# A nanobody against a Catenuloplanes CdiI domain

The target is a CdiI immunity protein domain-containing protein from Catenuloplanes, and the sequence used here may be a single domain of it. The site combines helices and loops, with aromatic rings alongside acidic side chains.

Target sequence: MDREEMRAHFTERLRTWREEIMTKPDWEAVRDFMGEFVHDWGGEDEFRAELHRAMRPDPWRMGYLLRSFEAFMADPPRDGTLAWLVEGYGNWGVDYGTDEKYIEILGYLLRILREEYAAVEAERQACG

Starting nanobody (VHH): EVQLVESGGGLVQAGGSLRLSCVASGIIFSNSLMAWYRQPPGNERDWVATIDNKKAAYADSVKGRFTVSRDNAKNTLYLQMNSLEPEDTATYYCWDRSNKIWGQGTLVTVSS

Predicted complex (target, then binder):
């Protein structure tokens, strides 16, 4: 296989991998987000710094996460999934938990994610 | 074909314990997001607990009394119910959220 054939094979594998990721349920992206960024909550400033650091090397991944999170929040499930995301993966205790309280918490986190994504994208355009 | 079969229900006195089982067939159980629901007589189904391979969460009404667990080698989901109250009387259902499959249910009756 020559260099052109290797590049074509790599490009096709990357496209296929991204397509496979995009077929997964939105709650999987939110679950992974909660476990990676929220589980060891150190306050909003630390959360913003961690998001900023994660977004700079991998804008495709973080853009996909933002879109998945927004899609998830457009019609949040009322089947126990919100409690599992927030209290289970996010390690965020909620007294007298209701879906409305979990939606408020997730909305707060999504707002910050959106703000940090916009800030990183503005940095890229200014340098670019 | 994916099927879920609950068992372990029955009549128990208040303060007692029961362990429910849900056996799954025809799925990759270890990757599934599983839940327990219950339907009290004359009411709608209420969420009880959700679990994947790493994390579980519980409805407030059962926290501290119920424990959900799984045995992936046996394709079985469990619900340990302790300190049962008459308000826990319901048909208990296993739910595979990943495949959107319900079990048939098992009846738990808690007498005062």
């Amino acid at each position: 296989m020559d260099r052109e054939e290797m590049r074509a094979h790599f490009t096709e594998r990357l496209r296929t991998w991204r397509e496979e990721i995009m077929t997964k349920p939105d709650w999987e992206a939110v679950r992974d987000f909660m476990g990676e960024f929220v589980h060891d909550w150190g306050g909003e400033d630390e959360f913003r710094a961690e998001l900023h650091r994660a977004m700079r090397p991998d804008p495709w991944r973080m853009g996909y996460l933002l879109r998945s999170f927004e899609a998830f929040m457009a019609d949040p499930p009322r089947d126990g999934t919100l409690a599992w995301l927030v209290e289970g993966y996010g390690n965020w205790g909620v007294d007298y938990g209701t879906d409305e309280k979990y939606i408020e918490i997730l909305g707060y986190l999504l707002r910050i994610l959106r703000e940090e994504y916009a800030a990183v994208e503005a940095e890229r355009q200014a340098c670019g | 074909e994916v099927q879920l079969v609950e068992s372990g229900g029955g009549l128990v006195q208040a303060g007692g314990s029961l362990r429910l089982s849900c056996v799954a067939s025809g799925i990759i159980f270890s990757n599934s997001l599983m839940a327990w629901y219950r339907q009290p007589p004359g009411n709608e189904r209420d969420w009880v607990a959700t679990i994947d391979n790493k994390k579980a969460a519980y409805a407030d009404s059962v926290k501290g009394r119920f424990t959900v667990s799984r045995d992936n080698a046996k394709n079985t989901l469990y619900l340990q119910m302790n300190s049962l109250e008459p308000e826990d009387t319901a048909t208990y259902y296993c739910w595979d959220r990943s495949n959107k499959i319900w079990g048939q249910g098992t009846l738990v009756t808690v007498s005062s």

The site includes the target's helical Trp27, Thr81, Ala83, Trp84, Glu87, Gly88 and Tyr89, and its loop residues His39, Asp79, Gly80 and Val94 to Gly97. Numbering runs sequentially along each chain and follows no antibody scheme.

Every structure and binding effect described here is a computational prediction, not a measurement. Each mutant carries a substitution in the binder and is compared with the parent sequence, meaning the best design up to that point.

## The CDR3 and CDR1 loops

Q: What does p.Arg97Glu do in CDR3?

A: It is predicted to weaken binding greatly. Binder Arg97 rests against target Asp79, forms a salt bridge with it and hydrogen-bonds to target Thr81. The mutant has no reliable placement on the target, plausibly because the charge reversal puts one carboxylate next to another. The starting design remains the parent sequence.

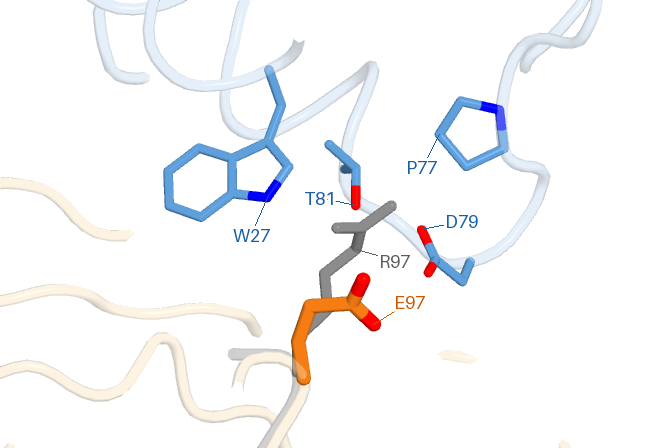
The p.Arg97Glu site, with the old side chain in gray, the new one in orange, and target Trp27, Pro77, Asp79 and Thr81 in blue. Dashes in these pictures mark polar contacts in a single prediction; the discussion ignores those that don't recur across predictions.

Q: How does p.Ile28Thr fare in CDR1?

A: Predicted binding stays about the same. Neither isoleucine nor the smaller, more polar threonine makes lasting contact with the target, which probably explains the indifference. The substitution is not kept.

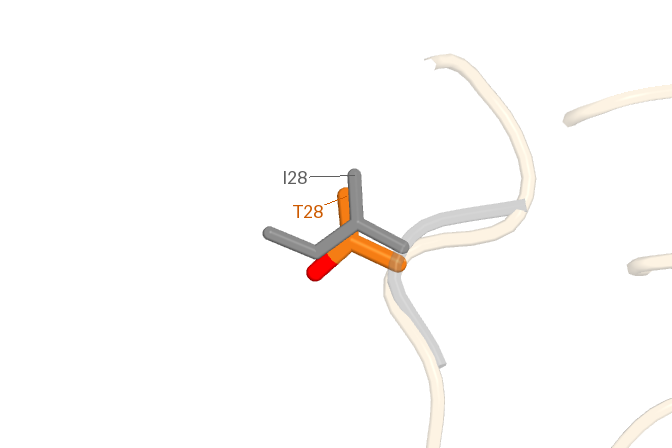
The p.Ile28Thr site, with no target residue close enough to be drawn.

## CDR2 and the end of CDR1

Q: Does p.Ala56Leu, in CDR2, help or hurt?

A: It is expected to hurt, so alanine stays. Both the old and new residues only graze target Trp84 and Gly88. Leucine adds hydrophobic bulk without gaining any packing, but the contacts do not explain the decline.

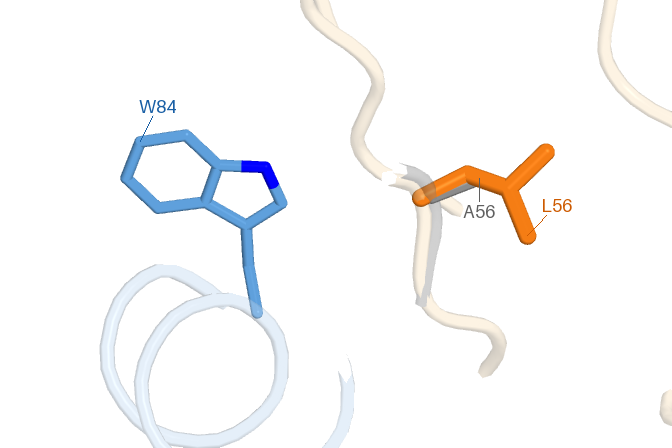
The p.Ala56Leu substitution beside target Trp84.

Q: What follows from p.Lys55Tyr, the adjacent CDR2 position?

A: This substitution is predicted to strengthen binding, and it enters the parent sequence. Binder Lys55 hydrogen-bonds to target His39, makes a backbone hydrogen bond to target Trp84 and lies against target Gly88 and Tyr89. Tyrosine keeps all of this and also packs against His39. The gain may come from its ring, which offers a broad surface while still carrying a polar tip.

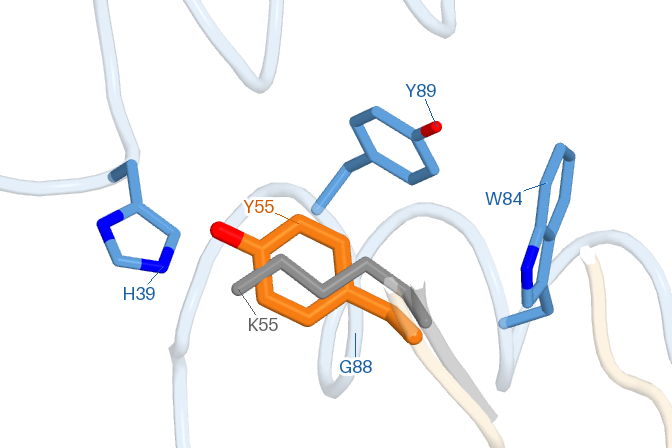
The p.Lys55Tyr substitution with target His39, Trp84, Gly88 and Tyr89.

Q: What is the effect of p.Leu33Arg in CDR1?

A: In this parent sequence, it is expected to hurt badly, and leucine is retained. Binder Leu33 sits against target Trp27 and Trp84, whereas the mutant finds no dependable binding arrangement. In these surroundings, arginine may disturb the hydrophobic contact without finding a polar partner to compensate.

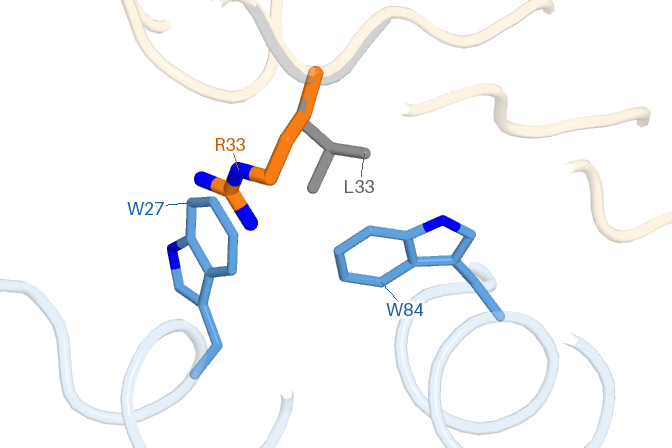
The p.Leu33Arg mutant laid onto the earlier pose, with target Trp27 and Trp84.

Q: How does p.Asp52Gly, in CDR2, compare with the parent sequence?

A: Binding is predicted to weaken sharply, so aspartate stays. Binder Asp52 packs against target Trp84 and Tyr89 and hydrogen-bonds to Tyr89. With glycine, the modelled complex is uncertain. Removing the side chain probably sacrifices these contacts and may also loosen the loop.

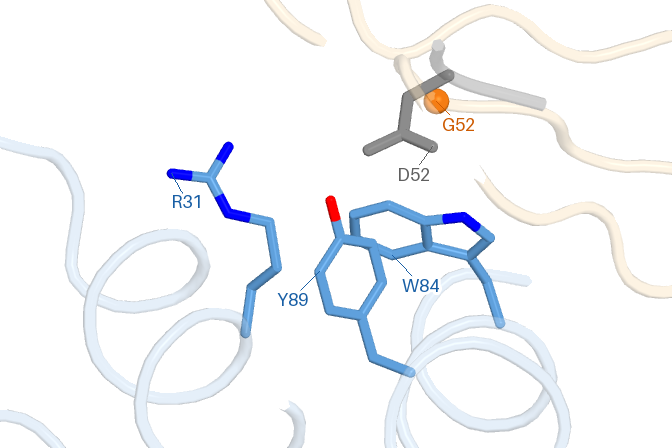
The p.Asp52Gly substitution with target Arg31, Trp84 and Tyr89.

## The target surface from Asp79 to Tyr89

Q: What does p.Arg97Tyr do in CDR3?

A: It is expected to help, and it joins Tyr55 in the parent sequence. Before the change, binder Arg97 touches target Trp27, forms a salt bridge with target Asp79 and hydrogen-bonds to target Thr81. Tyrosine instead lies against Asp79 and hydrogen-bonds to its backbone, while binder Tyr37 loses its own packing there. The salt bridge thus appears dispensable when a neutral residue can engage the same loop another way.

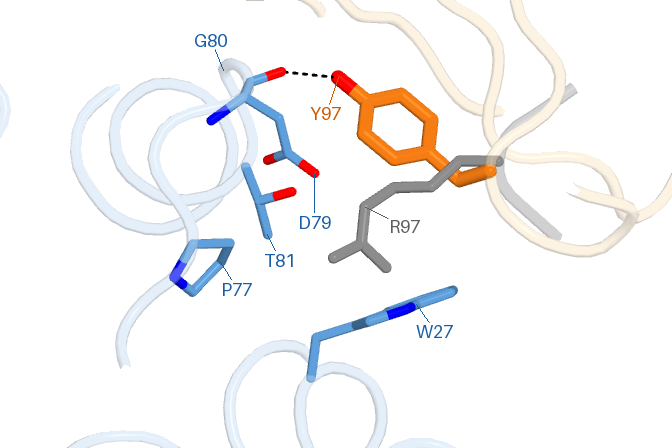
The p.Arg97Tyr substitution with target Trp27, Pro77, Asp79, Gly80 and Thr81.

Q: Does p.Tyr55Leu, in CDR2, help or hurt?

A: It is expected to hurt greatly, and tyrosine is kept. Binder Tyr55 hydrogen-bonds to target His39 and, through its backbone, to target Trp84, and it packs against target His39, Gly88 and Tyr89. Leucine holds no consistent contact, and the nanobody sits differently on the target. Hydrophobicity alone seems insufficient, perhaps because leucine lacks the reach and polar end shared by lysine and tyrosine.

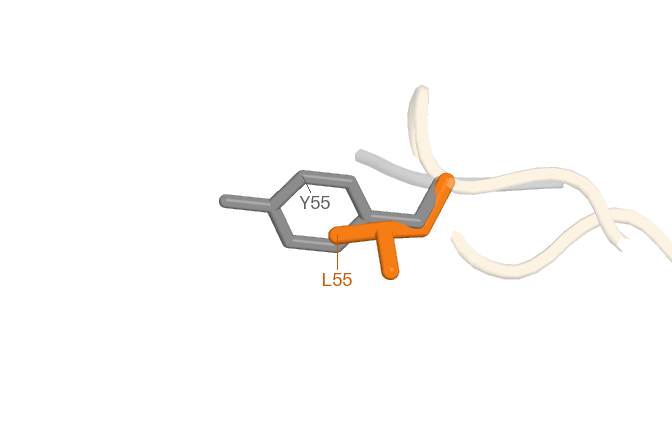
The p.Tyr55Leu site, with the old binder laid onto the new pose and no target residue close enough to be drawn.

Q: What happens with p.Ala57His in CDR2?

A: This mutant is predicted to bind far more weakly and is set aside. The methyl group of binder Ala57 nestles against target Ala83 and Trp84. Histidine leaves the binder without a convincing placement, which suggests that a ring is too large for the space.

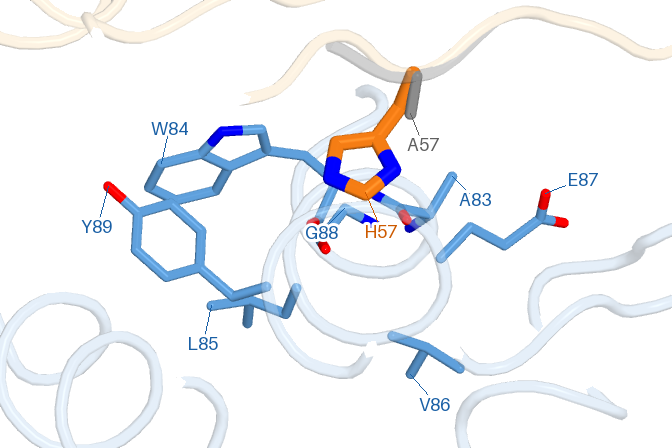
The p.Ala57His mutant laid onto the earlier pose, with target residues Ala83 through Tyr89.

Q: What is the effect of p.Leu33Arg, in CDR1, on the current parent sequence?

A: Here it is predicted to strengthen binding, and it is carried forward with Tyr55 and Tyr97. Arginine gives up leucine's contact with target Trp27, still packs against target Trp84 and adds a hydrogen bond to target Thr81. Elsewhere, binder Lys63 gains a hydrogen bond to the backbone of target Val94, and binder Tyr55 loses its backbone bond to Trp84.

The earlier mutant with this substitution differs only at binder position 97. A reasonable inference is that Arg97, itself bonded to Thr81, competes with and repels a second arginine, whereas Tyr97 leaves that partner free. The value of a substitution can depend on its neighbours.

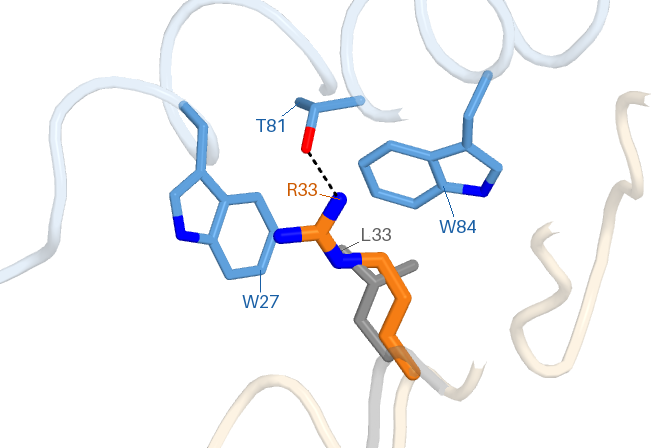
The p.Leu33Arg substitution with target Trp27, Thr81 and Trp84.

## Along the CDR2 face

Q: How does p.Ala56Val fare?

A: It is expected to hurt severely and is dropped. Binder Ala56 now only brushes target Gly88, yet the valine mutant yields no trustworthy complex. So light a contact does not account for the result. Since leucine also fares worse here, the loop's own shape may favor a small residue.

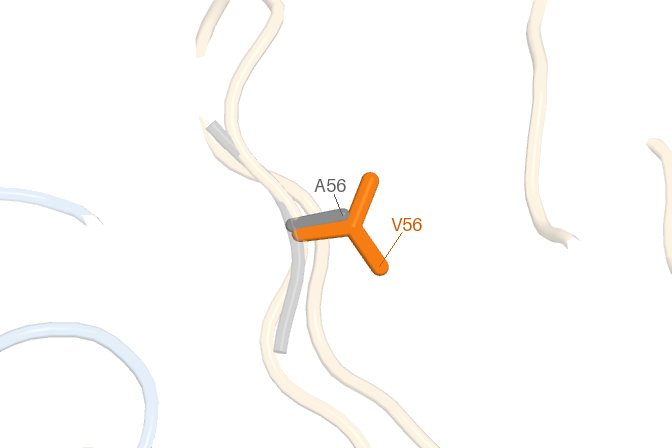
The p.Ala56Val mutant laid onto the earlier pose, with no target residue close enough to be drawn.

Q: What follows from p.Ala57Gln?

A: Predicted binding weakens greatly, so alanine remains. Binder Ala57 fits against target Ala83 and Trp84, while the mutant cannot be placed with any certainty. Glutamine is more flexible than histidine, but both are larger and more polar than alanine, and this spot probably suits a compact nonpolar group.

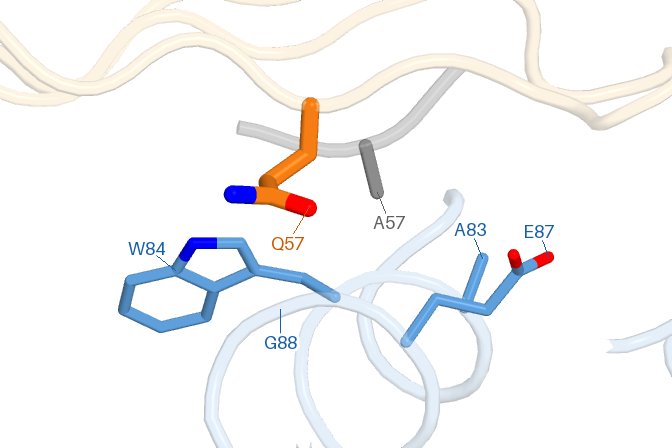
The p.Ala57Gln substitution with target Ala83, Trp84, Glu87 and Gly88.

Q: What does p.Tyr55Pro do?

A: The substitution is predicted to weaken binding sharply and is not adopted. Binder Tyr55 lies across target His39, Gly88 and Tyr89, and with proline no clear binding mode emerges. Proline probably cannot span that surface, and its constrained backbone may distort CDR2.

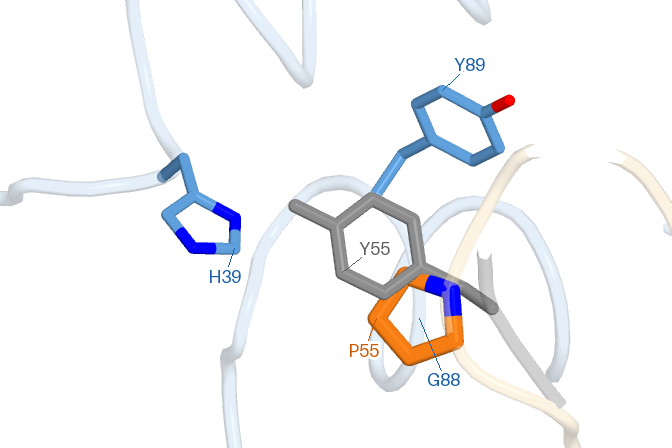
The p.Tyr55Pro mutant laid onto the earlier pose, with target His39, Gly88 and Tyr89.

Q: Does p.Lys54Glu help or hurt?

A: It is expected to hurt a great deal, and lysine stays. In this parent sequence, binder Lys54 leans on target Tyr89, but the mutant's position on the target is unresolved. A long, positively charged side chain may suit the aromatic ring, and this generally acidic target, better than a carboxylate does.

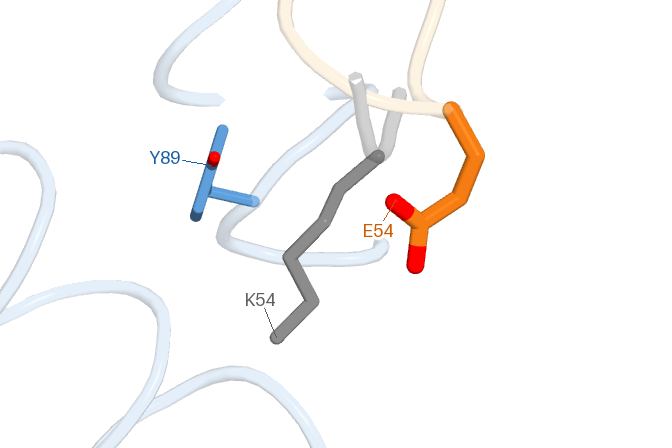
The p.Lys54Glu mutant laid onto the earlier pose, beside target Tyr89.

Q: What happens with p.Lys54Leu?

A: Much weaker binding is predicted, so the parent sequence is unchanged. Leucine could in principle replace lysine's packing against target Tyr89, but it gives no reliable complex. Because a neutral replacement also does poorly, lysine's length or positive charge probably matters in its own right.

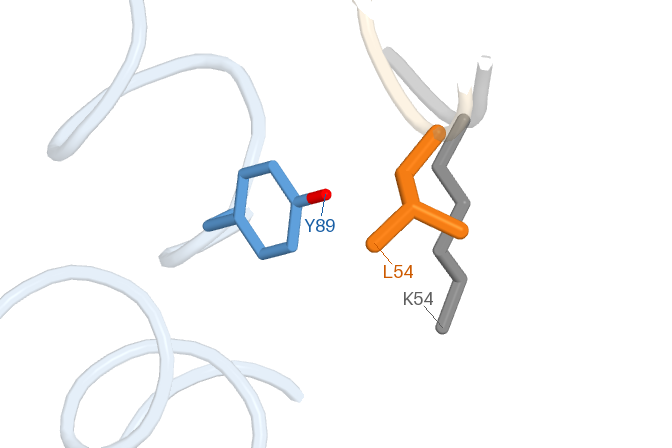
The p.Lys54Leu mutant laid onto the earlier pose, beside target Tyr89.

Q: What is the effect of p.Asp52His?

A: It is predicted to weaken binding greatly and is discarded. Binder Asp52 contacts target Trp84 and hydrogen-bonds to target Tyr89, whereas the mutant has no well-defined fit. Histidine can form hydrogen bonds too, but its ring may be too bulky here, and it lacks the negative charge.

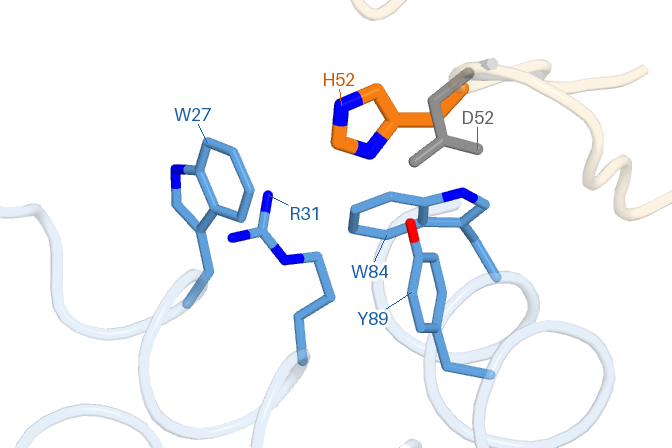
The p.Asp52His mutant laid onto the earlier pose, with target Trp27, Arg31, Trp84 and Tyr89.

Q: How does p.Thr50Tyr compare with the parent sequence?

A: The change is expected to hurt badly, and threonine is retained. Binder Thr50 sits against target Trp84, and with tyrosine the modelled arrangement becomes doubtful. Binder residues 33, 52 and 57 already gather around that tryptophan, so there may be no room for another ring.

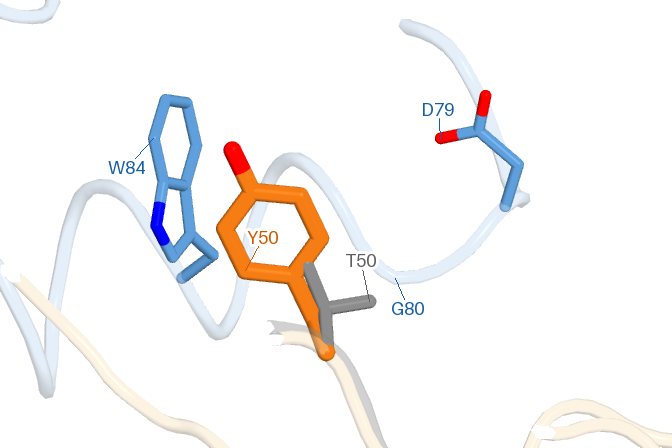
The p.Thr50Tyr mutant laid onto the earlier pose, with target Asp79, Gly80 and Trp84.

Q: What does p.Asp52Ala do?

A: Binding is predicted to weaken steeply, so aspartate stays. Alanine has no side-chain group to replace the hydrogen bond to target Tyr89, offers less surface to target Trp84 and gives no dependable placement. Since it adds neither histidine's bulk nor glycine's flexibility, the loss of aspartate's own interactions is the likelier cause.

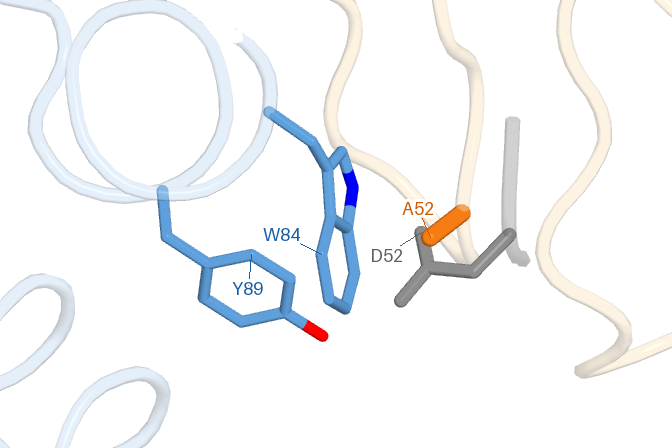
The p.Asp52Ala substitution with target Trp84 and Tyr89.

Q: How does p.Asp52Glu fare?

A: It is expected to hurt greatly and is not kept. Glutamate preserves the charge, yet aspartate's fit against target Trp84 and Tyr89 gives way to an uncertain complex. The extra methylene probably carries the carboxylate out of position, suggesting that charge without the matching geometry is not enough.

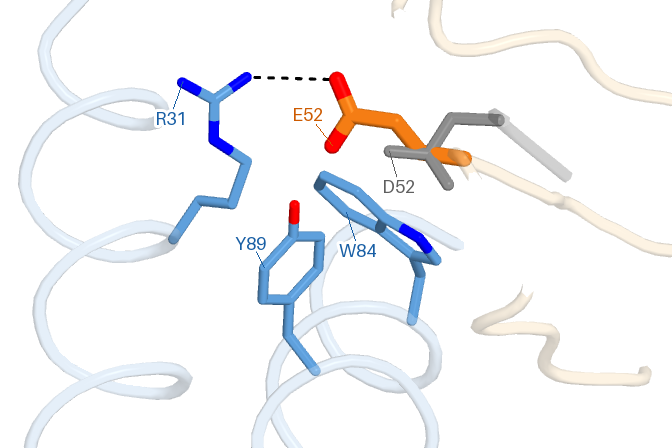
The p.Asp52Glu substitution with target Arg31, Trp84 and Tyr89.

## The whole interface

The best design combines p.Leu33Arg, p.Lys55Tyr and p.Arg97Tyr. It is predicted to bind far better than the starting nanobody, and its interface is modelled with confidence.

Final sequence: EVQLVESGGGLVQAGGSLRLSCVASGIIFSNSRMAWYRQPPGNERDWVATIDNKYAAYADSVKGRFTVSRDNAKNTLYLQMNSLEPEDTATYYCWDYSNKIWGQGTLVTVSS

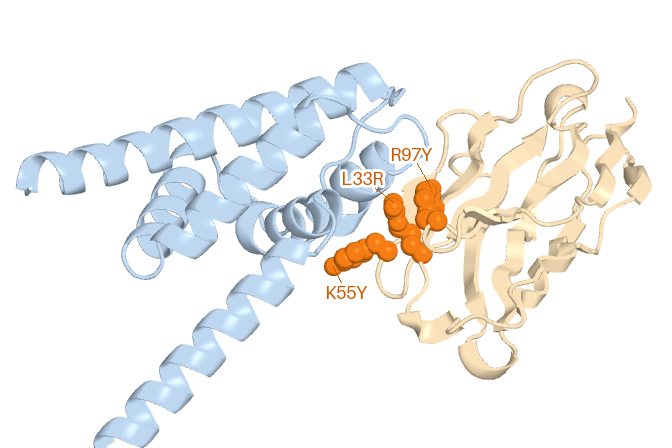
The final complex, with the target in pale blue, the binder in pale orange and the side chains that differ from the start as orange spheres.

The predictions favor a binder whose CDR2 fits closely around target Trp84 and Tyr89. That means aspartate at binder position 52 to hydrogen-bond to Tyr89, lysine at 54 to lie against the same ring, and tyrosine at 55 to cover target His39, Gly88 and Tyr89. Compact residues are preferred around them, with threonine at 50 and alanine at 56 and 57.

Near target Asp79 and Thr81, the favored pairing is binder Tyr97, bonded to the Asp79 backbone, with binder Arg33, bonded to Thr81 and packed against Trp84. The framework also contributes modelled contacts, although no mutant tests them. Binder Tyr37 and Trp47 meet the target's Asp79 region, binder Asp60 bonds to the backbone of target Tyr96 and Gly97, and binder Lys63 engages target Glu87 and Val94.

On the binder, the predictions argue against larger side chains at 50, 56 and 57, replacing Asp52 or Lys54, leucine or proline at 55, and an acidic residue at 97. They favor arginine at 33 when tyrosine occupies 97, and strongly disfavor arginine at both.